Reading an antibody interface with a Pseudomonas DUF2513 protein

An arginine, with its long hydrocarbon stem and positively charged tip, sits on a helix near the start of our target, a DUF2513 domain-containing protein from Pseudomonas. Around it lies a site built from helices and loops, and facing that site is an antibody Fv. All structures and binding effects here are computed, not measured, and may be mistaken.

Target: MKRDKELALRMLQVVQENADTEGMDLAHLRGALPGRHGVWTAEMIYHLGLLVEAGYLSKKAATDIDPTTVQLTWAGHDLIEQLMK

Starting Fv: VH: DVQLQESGPSLVKPSQTLSLTCSVTGDSDTKRIWSWIRKFPGNRLEYMGFVWHDEYTNYNPSLKSRISITRDTSKNQYYLDLNSVTTEDTATYYCANGNLEYWGQGTLVTVSA VL: DIVLTQSPATLSVTPGNSVSLSCRASQSVEVYLHWYQQKSHESPRLLIKYAHRLMSGIPSRFSGSGSGTDFTLSINSVETEDFGMYFCQQGLNMPKTFGGGTKLEIK

Predicted starting complex, target first:
Amino acid sequence: MKRDKELALRMLQVVQENADTEGMDLAHLRGALPGRHGVWTAEMIYHLGLLVEAGYLSKKAATDIDPTTVQLTWAGHDLIEQLMK
Amino acid sequence: DVQLQESGPSLVKPSQTLSLTCSVTGDSDTKRIWSWIRKFPGNRLEYMGFVWHDEYTNYNPSLKSRISITRDTSKNQYYLDLNSVTTEDTATYYCANGNLEYWGQGTLVTVSA
Amino acid sequence: DIVLTQSPATLSVTPGNSVSLSCRASQSVEVYLHWYQQKSHESPRLLIKYAHRLMSGIPSRFSGSGSGTDFTLSINSVETEDFGMYFCQQGLNMPKTFGGGTKLEIK
């Protein structure tokens, strides 16, 4: 799979604009992305993984009582600014 | 300190378009997701849909042929248009944020001949 | 669409007693089940998110439990300000859907 900068930017912007201090759950993030509702495509999983591994998003894994959440990091804010020029 | 306020007519005739405005204050971010929800007589709640910053929308399939949600970022306002209304569209209409934590106070719209 | 069925439709209770409200989903919503209170002439108020997480400012007499398809909202020692409508809402799939509500009223 190739990197899609528009999809990556959209994922970062959704989190920037809609997460609270504890982040944004993955169902809410998925609902804000185009395509079939409730379905994480391989492309979306791939890009989420790239952004988390690169440190642009931090991920808190689900527990028995909490959903998986993501939060925008300082570097993630910087990347948004860079991609928007 | 985010506040939402619905406004628009309280009475609409059948077959017309219902048009409502959500005004957002206390938040200068014009890129948030904003939702519309309605509550029918008898206390049934229905999620109608949302709009986001690049005019991406996500509508309840039950309404998709009749509903339009739009925005004016210069006024920090969000709009609901519901076409071809019937008496079944009589409800209290709310705007809310994307995760439905912050709600406006609601506006009752009656559809009556 | 995911259907949420709330029971009972009406609960009559004397203040000081405890109650439980049920919400059942037509398919698993995992923990993406939220509870709202709505009093007359007010907007819905988010009480509990993710089945069990109490929102800031909500009294500790409210609690939630469950996952998957069966969920419960409990109110220990009901107070007079607790009377009103209670709705569950699922946020796993679009469109988001609500239960039909339970009316909590004074006995």

Binder residues always carry HC (heavy chain) or LC (light chain); the others belong to the target. Numbering runs sequentially along each chain. Each variant is made from, and compared with, the best design so far, which we call the template.

At the outset, the second HC loop, CDR-H2, lies across Arg10, Gln13, Val14 and His37. The LC meets Ala27, Pro67 and an acidic stretch comprising Asp20, Glu22, Asp25 and Asp66.

Does HC H53L, in CDR-H2, make this a weaker binder? Prediction: not weaker; stronger, in fact. The histidine only grazes Gln13 and Glu17, whereas the leucine rests against Arg10, whose stem plausibly suits a compact, greasy neighbor. The salt bridge to Arg10 passes from HC Asp54 to HC Glu55, which also comes near the like-charged Glu6, and HC Tyr56 gains a hydrogen bond to Arg10. This variant becomes the template.

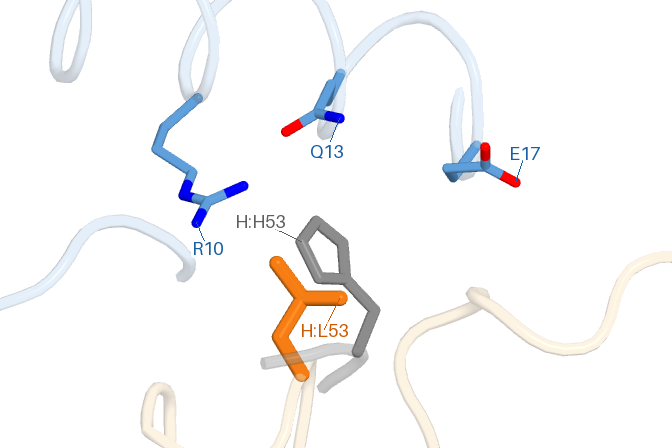
HC H53L beside Arg10, Gln13 and Glu17, with the old side chain gray, the new one orange and target residues blue. Only one of the repeated predictions is pictured each time, with dashes for its possible hydrogen bonds; some don't hold up in repeat predictions, and the text doesn't count them.

What should we expect from HC Y56V with LC L92Y? Prediction: diminished binding. HC Tyr56 hydrogen-bonds to Arg10 and lies against both it and Pro34; the short valine scarcely reaches Arg10 and Ala32. In CDR-L3, the new tyrosine adds a backbone hydrogen bond to Arg30. The lost ring is a plausible cause, though the pair cannot be separated, and we keep the template.

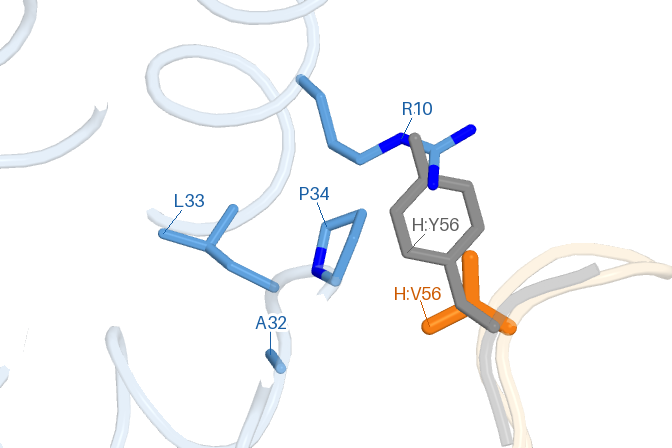
HC Y56V near Arg10, Ala32 and Pro34.

Is the effect of LC Y32F with LC G91D positive, negative or null? Prediction: strongly negative. No reliable bound arrangement emerges, so we can read only the old contacts. LC Tyr32, in CDR-L1, covers Asp25, Ala27 and Pro67, and LC Gly91 brushes Ala27. Removing a hydroxyl might matter, as might crowding an acid into a glycine's space near an acidic surface.

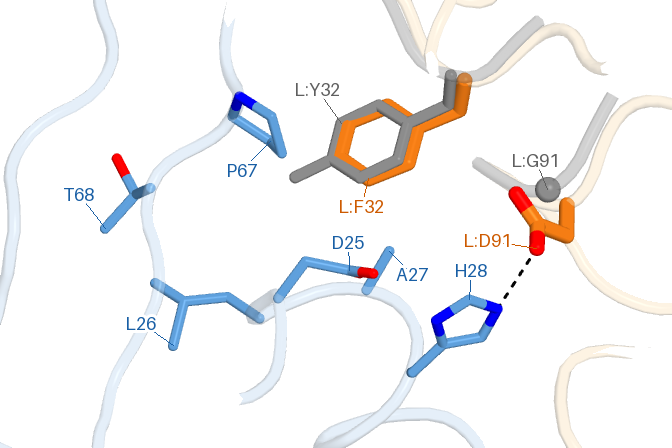
LC Y32F and LC G91D near Asp25, Ala27, His28 and Pro67.

Do HC D29Q, HC Y59F and LC Y32W together weaken binding? Prediction: yes, greatly, and the complex cannot be modelled with confidence. HC Asp29 sits uncomfortably near Glu17, and HC Tyr59 has no stable contact. A tryptophan may be too large for the place LC Tyr32 fills over Ala27 and Pro67, but any of the three could be responsible. The template stays.

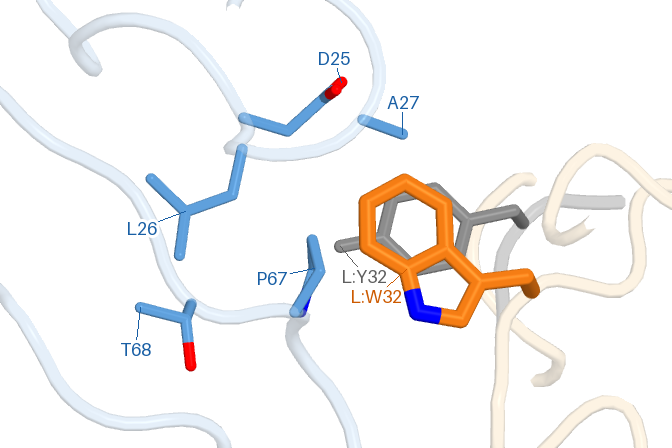
LC Y32W near Asp25, Ala27 and Pro67.

In short, what do HC D29N, LC V29I and LC K96Y do? Prediction: they enhance binding. In CDR-H1, the asparagine replaces a repulsion from Glu17 with a hydrogen bond, as a neutral amide can. LC position 29 stays clear of the target, LC Tyr96 lightly touches His28, and HC Glu55 no longer crowds Glu6. Relief of charge repulsion is an attractive explanation, but the credit belongs to the group, and all three enter the template.

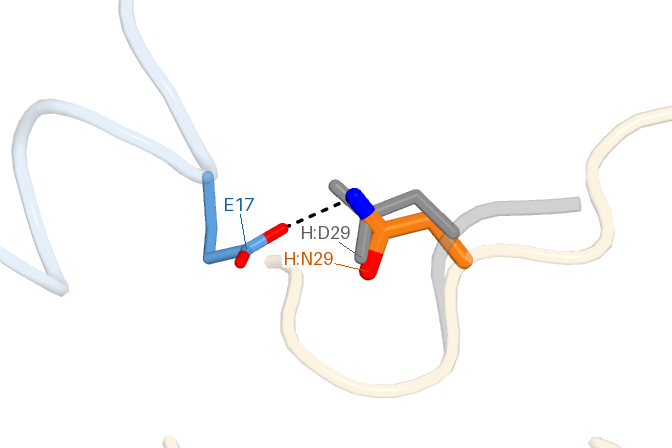
HC D29N beside Glu17.

Positive, negative or null for HC R32Y with LC R53N? Prediction: sharply negative, with no dependable model of the complex. In the template, HC Arg32 hydrogen-bonds to the backbone of Glu17, and LC Arg53, in CDR-L2, forms a salt bridge with Asp66. The variant strips two positive charges from a binder facing many acids, which could explain the result.

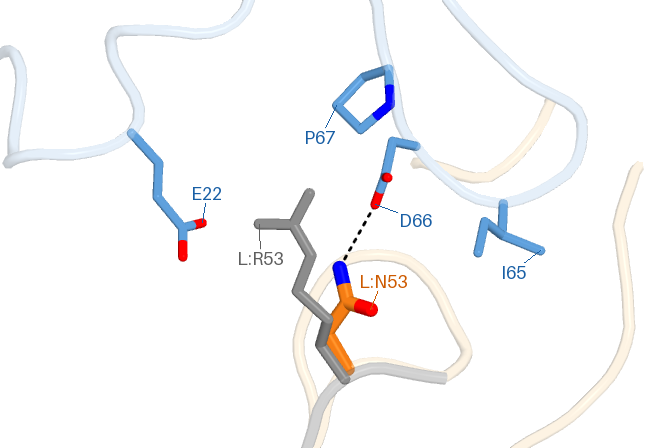
LC R53N near Glu22 and Asp66.

Is the binder weaker with HC W52E and HC N58F? Prediction: no, it is stronger. The tryptophan lies across Arg10, Gln13 and Val14; the glutamate instead pairs with the charge of Arg10. HC position 58 trades a hydrogen bond to the Gly31 backbone for a ring against His37.

HC Leu53 now also settles against Gln13 and Val14 and makes a backbone hydrogen bond to Arg10, perhaps using room the tryptophan vacates. HC Phe50 leaves Ala32, and HC Tyr56 no longer leans on Arg10. Either substitution may supply the gain, and both go into the template.

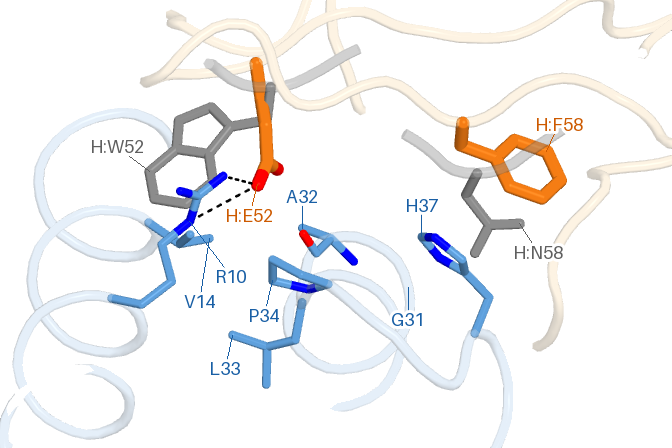
HC W52E and HC N58F among Arg10, Val14, Gly31 and His37.

What is the expected effect of LC Y50L? Prediction: much diminished binding, with no trustworthy placement on the target. This CDR-L2 tyrosine hydrogen-bonds to Asp25 and lies against Asp25 and Pro67. Leucine offers neither a hydroxyl for the acid nor a flat face for the proline. Since it is the only substitution, we can infer that the position matters.

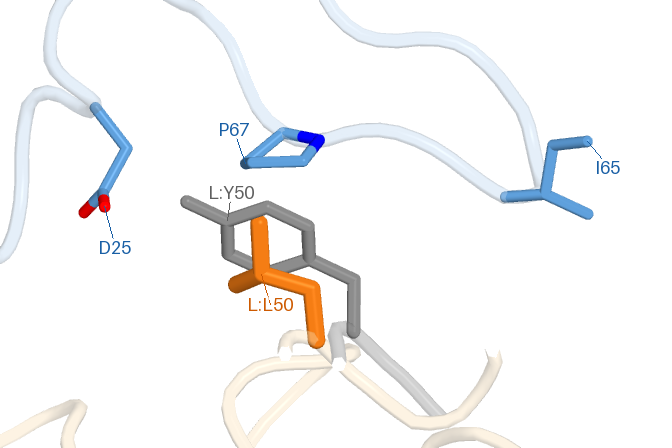
LC Y50L near Asp25, Ile65 and Pro67.

Which way does affinity move with HC E52G and LC G91L? Prediction: steeply down. Glycine gives up the salt bridge to Arg10 and makes no lasting contact. The leucine merely skims Asp25 and Ala27, while HC Ile33 picks up Ala32. The missing charge pair is a natural suspect, but this is also the second setback involving a larger residue at LC position 91. Neither substitution is kept.

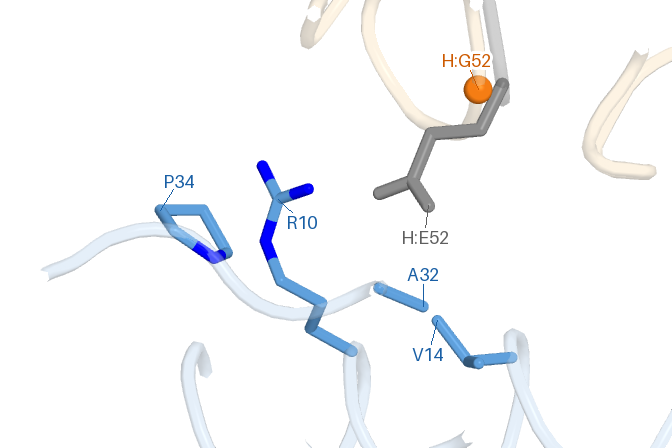
HC E52G near Arg10, Val14 and Ala32.

Does LC L92I weaken binding? Prediction: not weaker, just about equivalent. Both residues hydrogen-bond to Arg30 through their backbone, so rearranging the branches of the side chain presumably changes little. The template keeps its leucine.

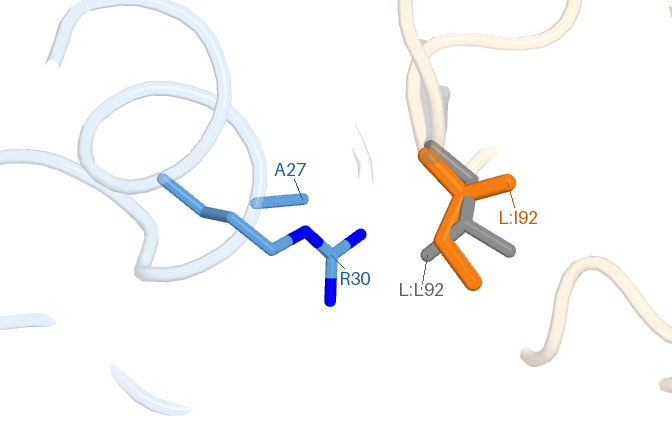
LC L92I beside Ala27 and Arg30.

Briefly, what should LC R53K do? Prediction: essentially nothing to binding. Lysine preserves the salt bridge with Asp66 and adds one with Glu22. Either long, positive side chain seems to serve, and the extra pairing brings no evident gain. The arginine stays.

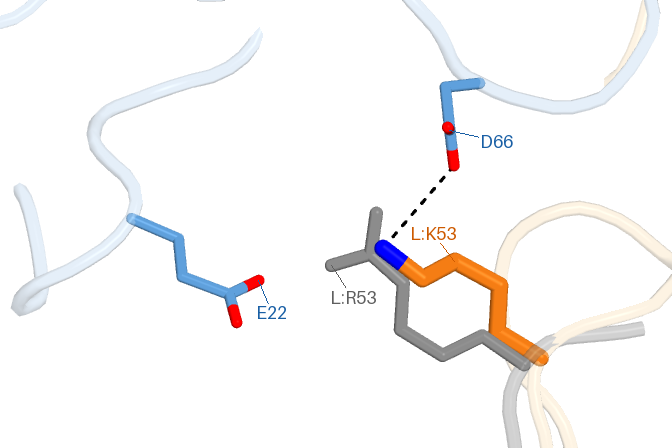
LC R53K beside Glu22 and Asp66.

Are HC F58L, HC G98A and LC Y50F positive, negative or null together? Prediction: strongly negative. HC Leu58 still meets His37. LC Phe50 keeps its ring against Asp25 and Pro67 but cannot hydrogen-bond to the acid. In CDR-H3, the alanine edges toward Asn18, and HC Ile33 loses its backbone hydrogen bond to that residue. Either lost bond could be costly, so this variant does not establish the worth of the hydroxyl.

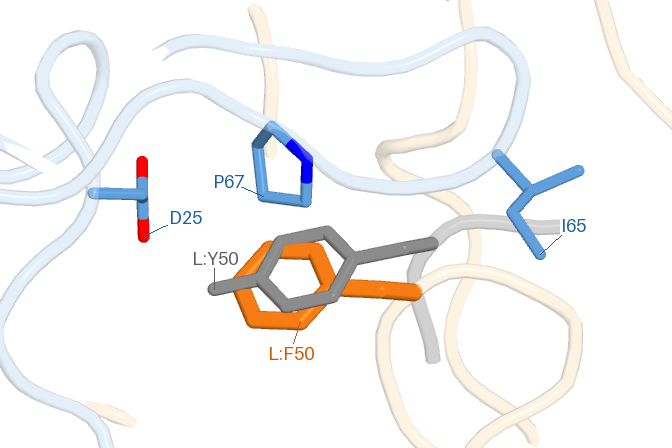
LC Y50F near Asp25, Ile65 and Pro67.

Would HC Y56D, LC V31P and LC R53V make a weaker binder? Prediction: yes, far weaker, and the modelled arrangement is too uncertain to read. The template's HC Tyr56 now rests on Pro34 and His37 and hydrogen-bonds to the latter, LC Val31 touches Pro67, and LC Arg53 pairs with Asp66. Removing a ring and a positive charge while constraining a loop with proline leaves several possible causes.

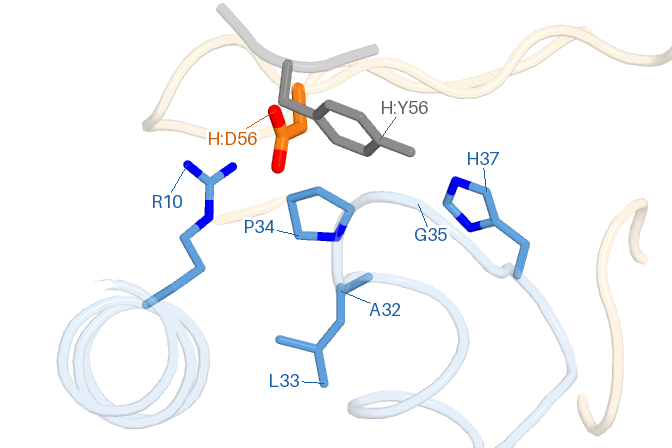
HC Y56D, laid onto the template's pose, near Arg10, Pro34 and His37.

What do we expect of HC L53Y? Prediction: greatly diminished binding. Leucine fits against Arg10, Gln13 and Val14, with a backbone hydrogen bond to Arg10. Tyrosine retains only Gln13, and a new hydrogen bond there does not compensate. Recalling the original histidine, we may infer that this patch of helix takes a branched aliphatic side chain better than a ring.

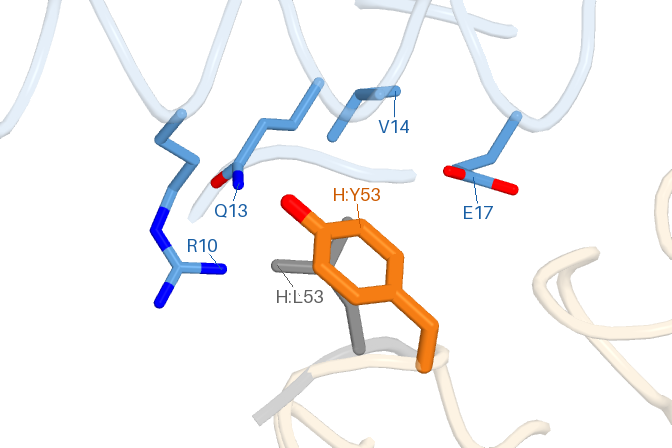
HC L53Y beside Arg10, Gln13 and Val14.

What sign would you give HC D54Y, HC Y56D and LC L92D together? Prediction: negative, by a wide margin. HC Asp54, which pairs with Arg10 in this template, gives way to a tyrosine that lies against Arg10 and Gln13 and hydrogen-bonds to Gln13. HC Asp56 keeps Pro34 but loses His37, and HC Leu53 lets go of Arg10. LC Asp92 gains a salt bridge with Arg30, but the disruption around CDR-H2 apparently outweighs it. The template stands.

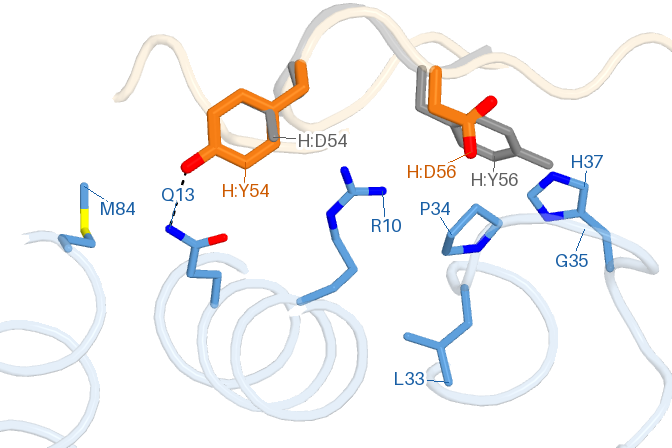
HC Y56D and HC D54Y near Arg10, Gln13, Pro34 and His37.

Do HC L53F and LC Y32D leave the binder weaker? Prediction: yes, markedly, with no credible complex to inspect. Another ring replaces the leucine on Arg10, Gln13 and Val14, while an acid replaces the tyrosine lying against Asp25. Poor fit and charge repulsion are both reasonable guesses, and we cannot divide the blame.

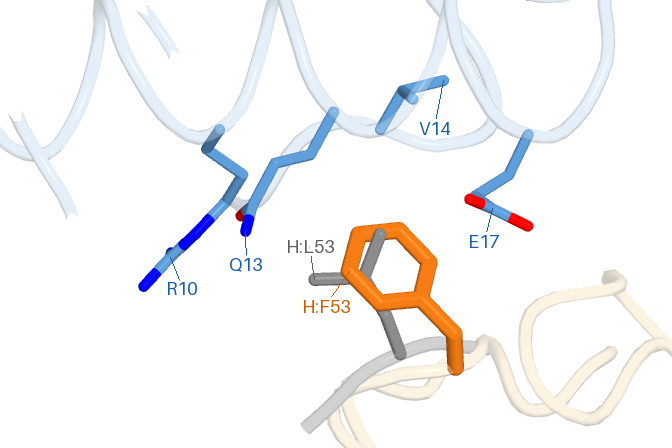
HC L53F near Arg10, Gln13 and Val14.

What is expected from HC R32Y on its own? Prediction: a large loss of binding. In this template the arginine only brushes Glu17 and Asn18, and the tyrosine brushes Glu17. Yet HC Leu53 loses its backbone hydrogen bond to Arg10 and its contact with Val14. The arginine may support the neighboring loop or offset the target's negative charge. This substitution might also have been enough to sink its earlier pairing with LC R53N.

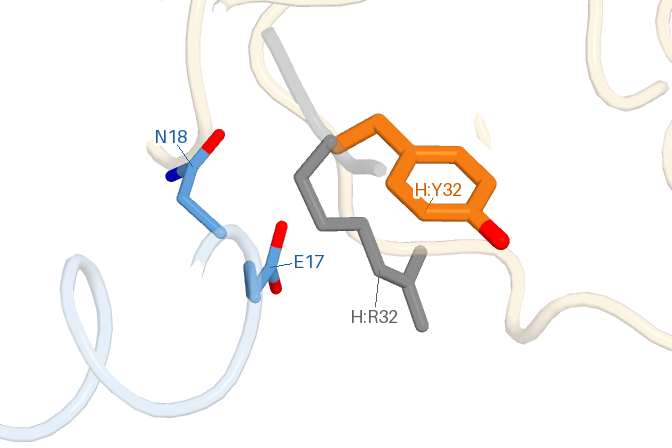
HC R32Y beside Glu17 and Asn18.

Is HC G98A alone positive, negative or null? Prediction: strongly negative. Glycine just reaches His28, and alanine just reaches His28 and Asn18. These contacts do not explain so large an effect; CDR-H3 may need glycine's small size or backbone freedom. It follows that the earlier loss with HC F58L and LC Y50F need not be their doing.

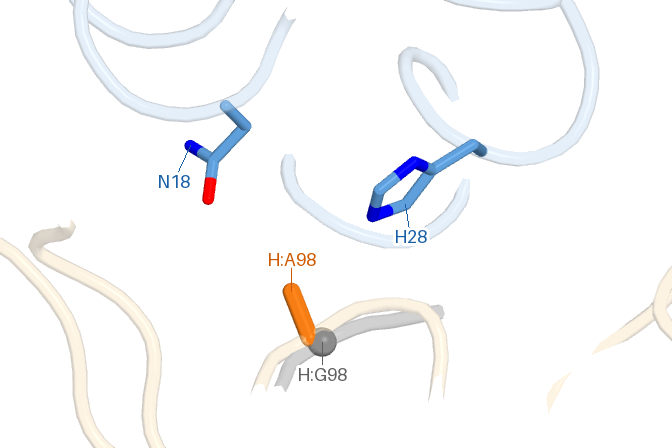
HC G98A beside Asn18 and His28.

The best design overall is therefore the standing template, carrying HC D29N, W52E, H53L and N58F with LC V29I and K96Y. It is predicted to bind far better than the starting Fv, and its interface is modelled with confidence.

Final Fv: VH: DVQLQESGPSLVKPSQTLSLTCSVTGDSNTKRIWSWIRKFPGNRLEYMGFVELDEYTFYNPSLKSRISITRDTSKNQYYLDLNSVTTEDTATYYCANGNLEYWGQGTLVTVSA VL: DIVLTQSPATLSVTPGNSVSLSCRASQSIEVYLHWYQQKSHESPRLLIKYAHRLMSGIPSRFSGSGSGTDFTLSINSVETEDFGMYFCQQGLNMPYTFGGGTKLEIK

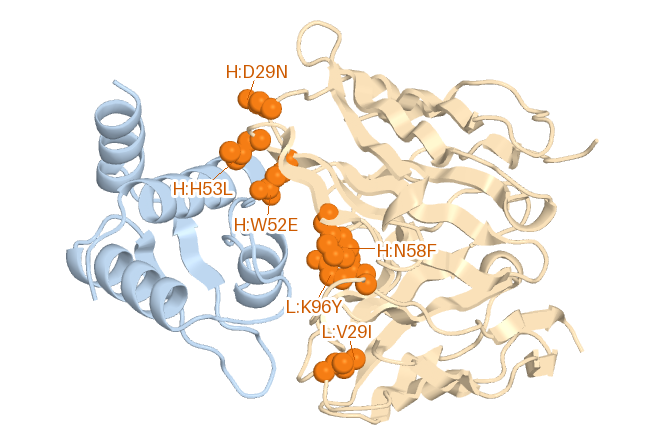
The whole final complex, with the target pale blue, the binder pale orange and side chains that differ from the start as orange spheres.

So what does this target want? Around Arg10, the predictions favor acids at HC positions 52 and 54, with leucine between them to cover Arg10, Gln13 and Val14. They favor aromatic rings at HC 56 and 58 against the loop bearing Pro34 and His37. Of these choices, only the leucine is tested in isolation. A neutral amide at HC 29 belongs to a favorable group, although its hydrogen bond to Glu17 does not persist in the final model.

On the LC side, they favor tyrosines at 32 and 50 over Asp25 and Pro67, with firmer evidence for 50, and arginine or lysine at 53 facing Asp66. LC 92 holds Arg30 through its backbone and accepts leucine or isoleucine.

The predictions argue against rings at HC 53, leucine at LC 50 and, less certainly, enlarging LC Gly91. They also favor keeping HC Arg32 and HC Gly98, which hardly touch the target and yet are costly to replace.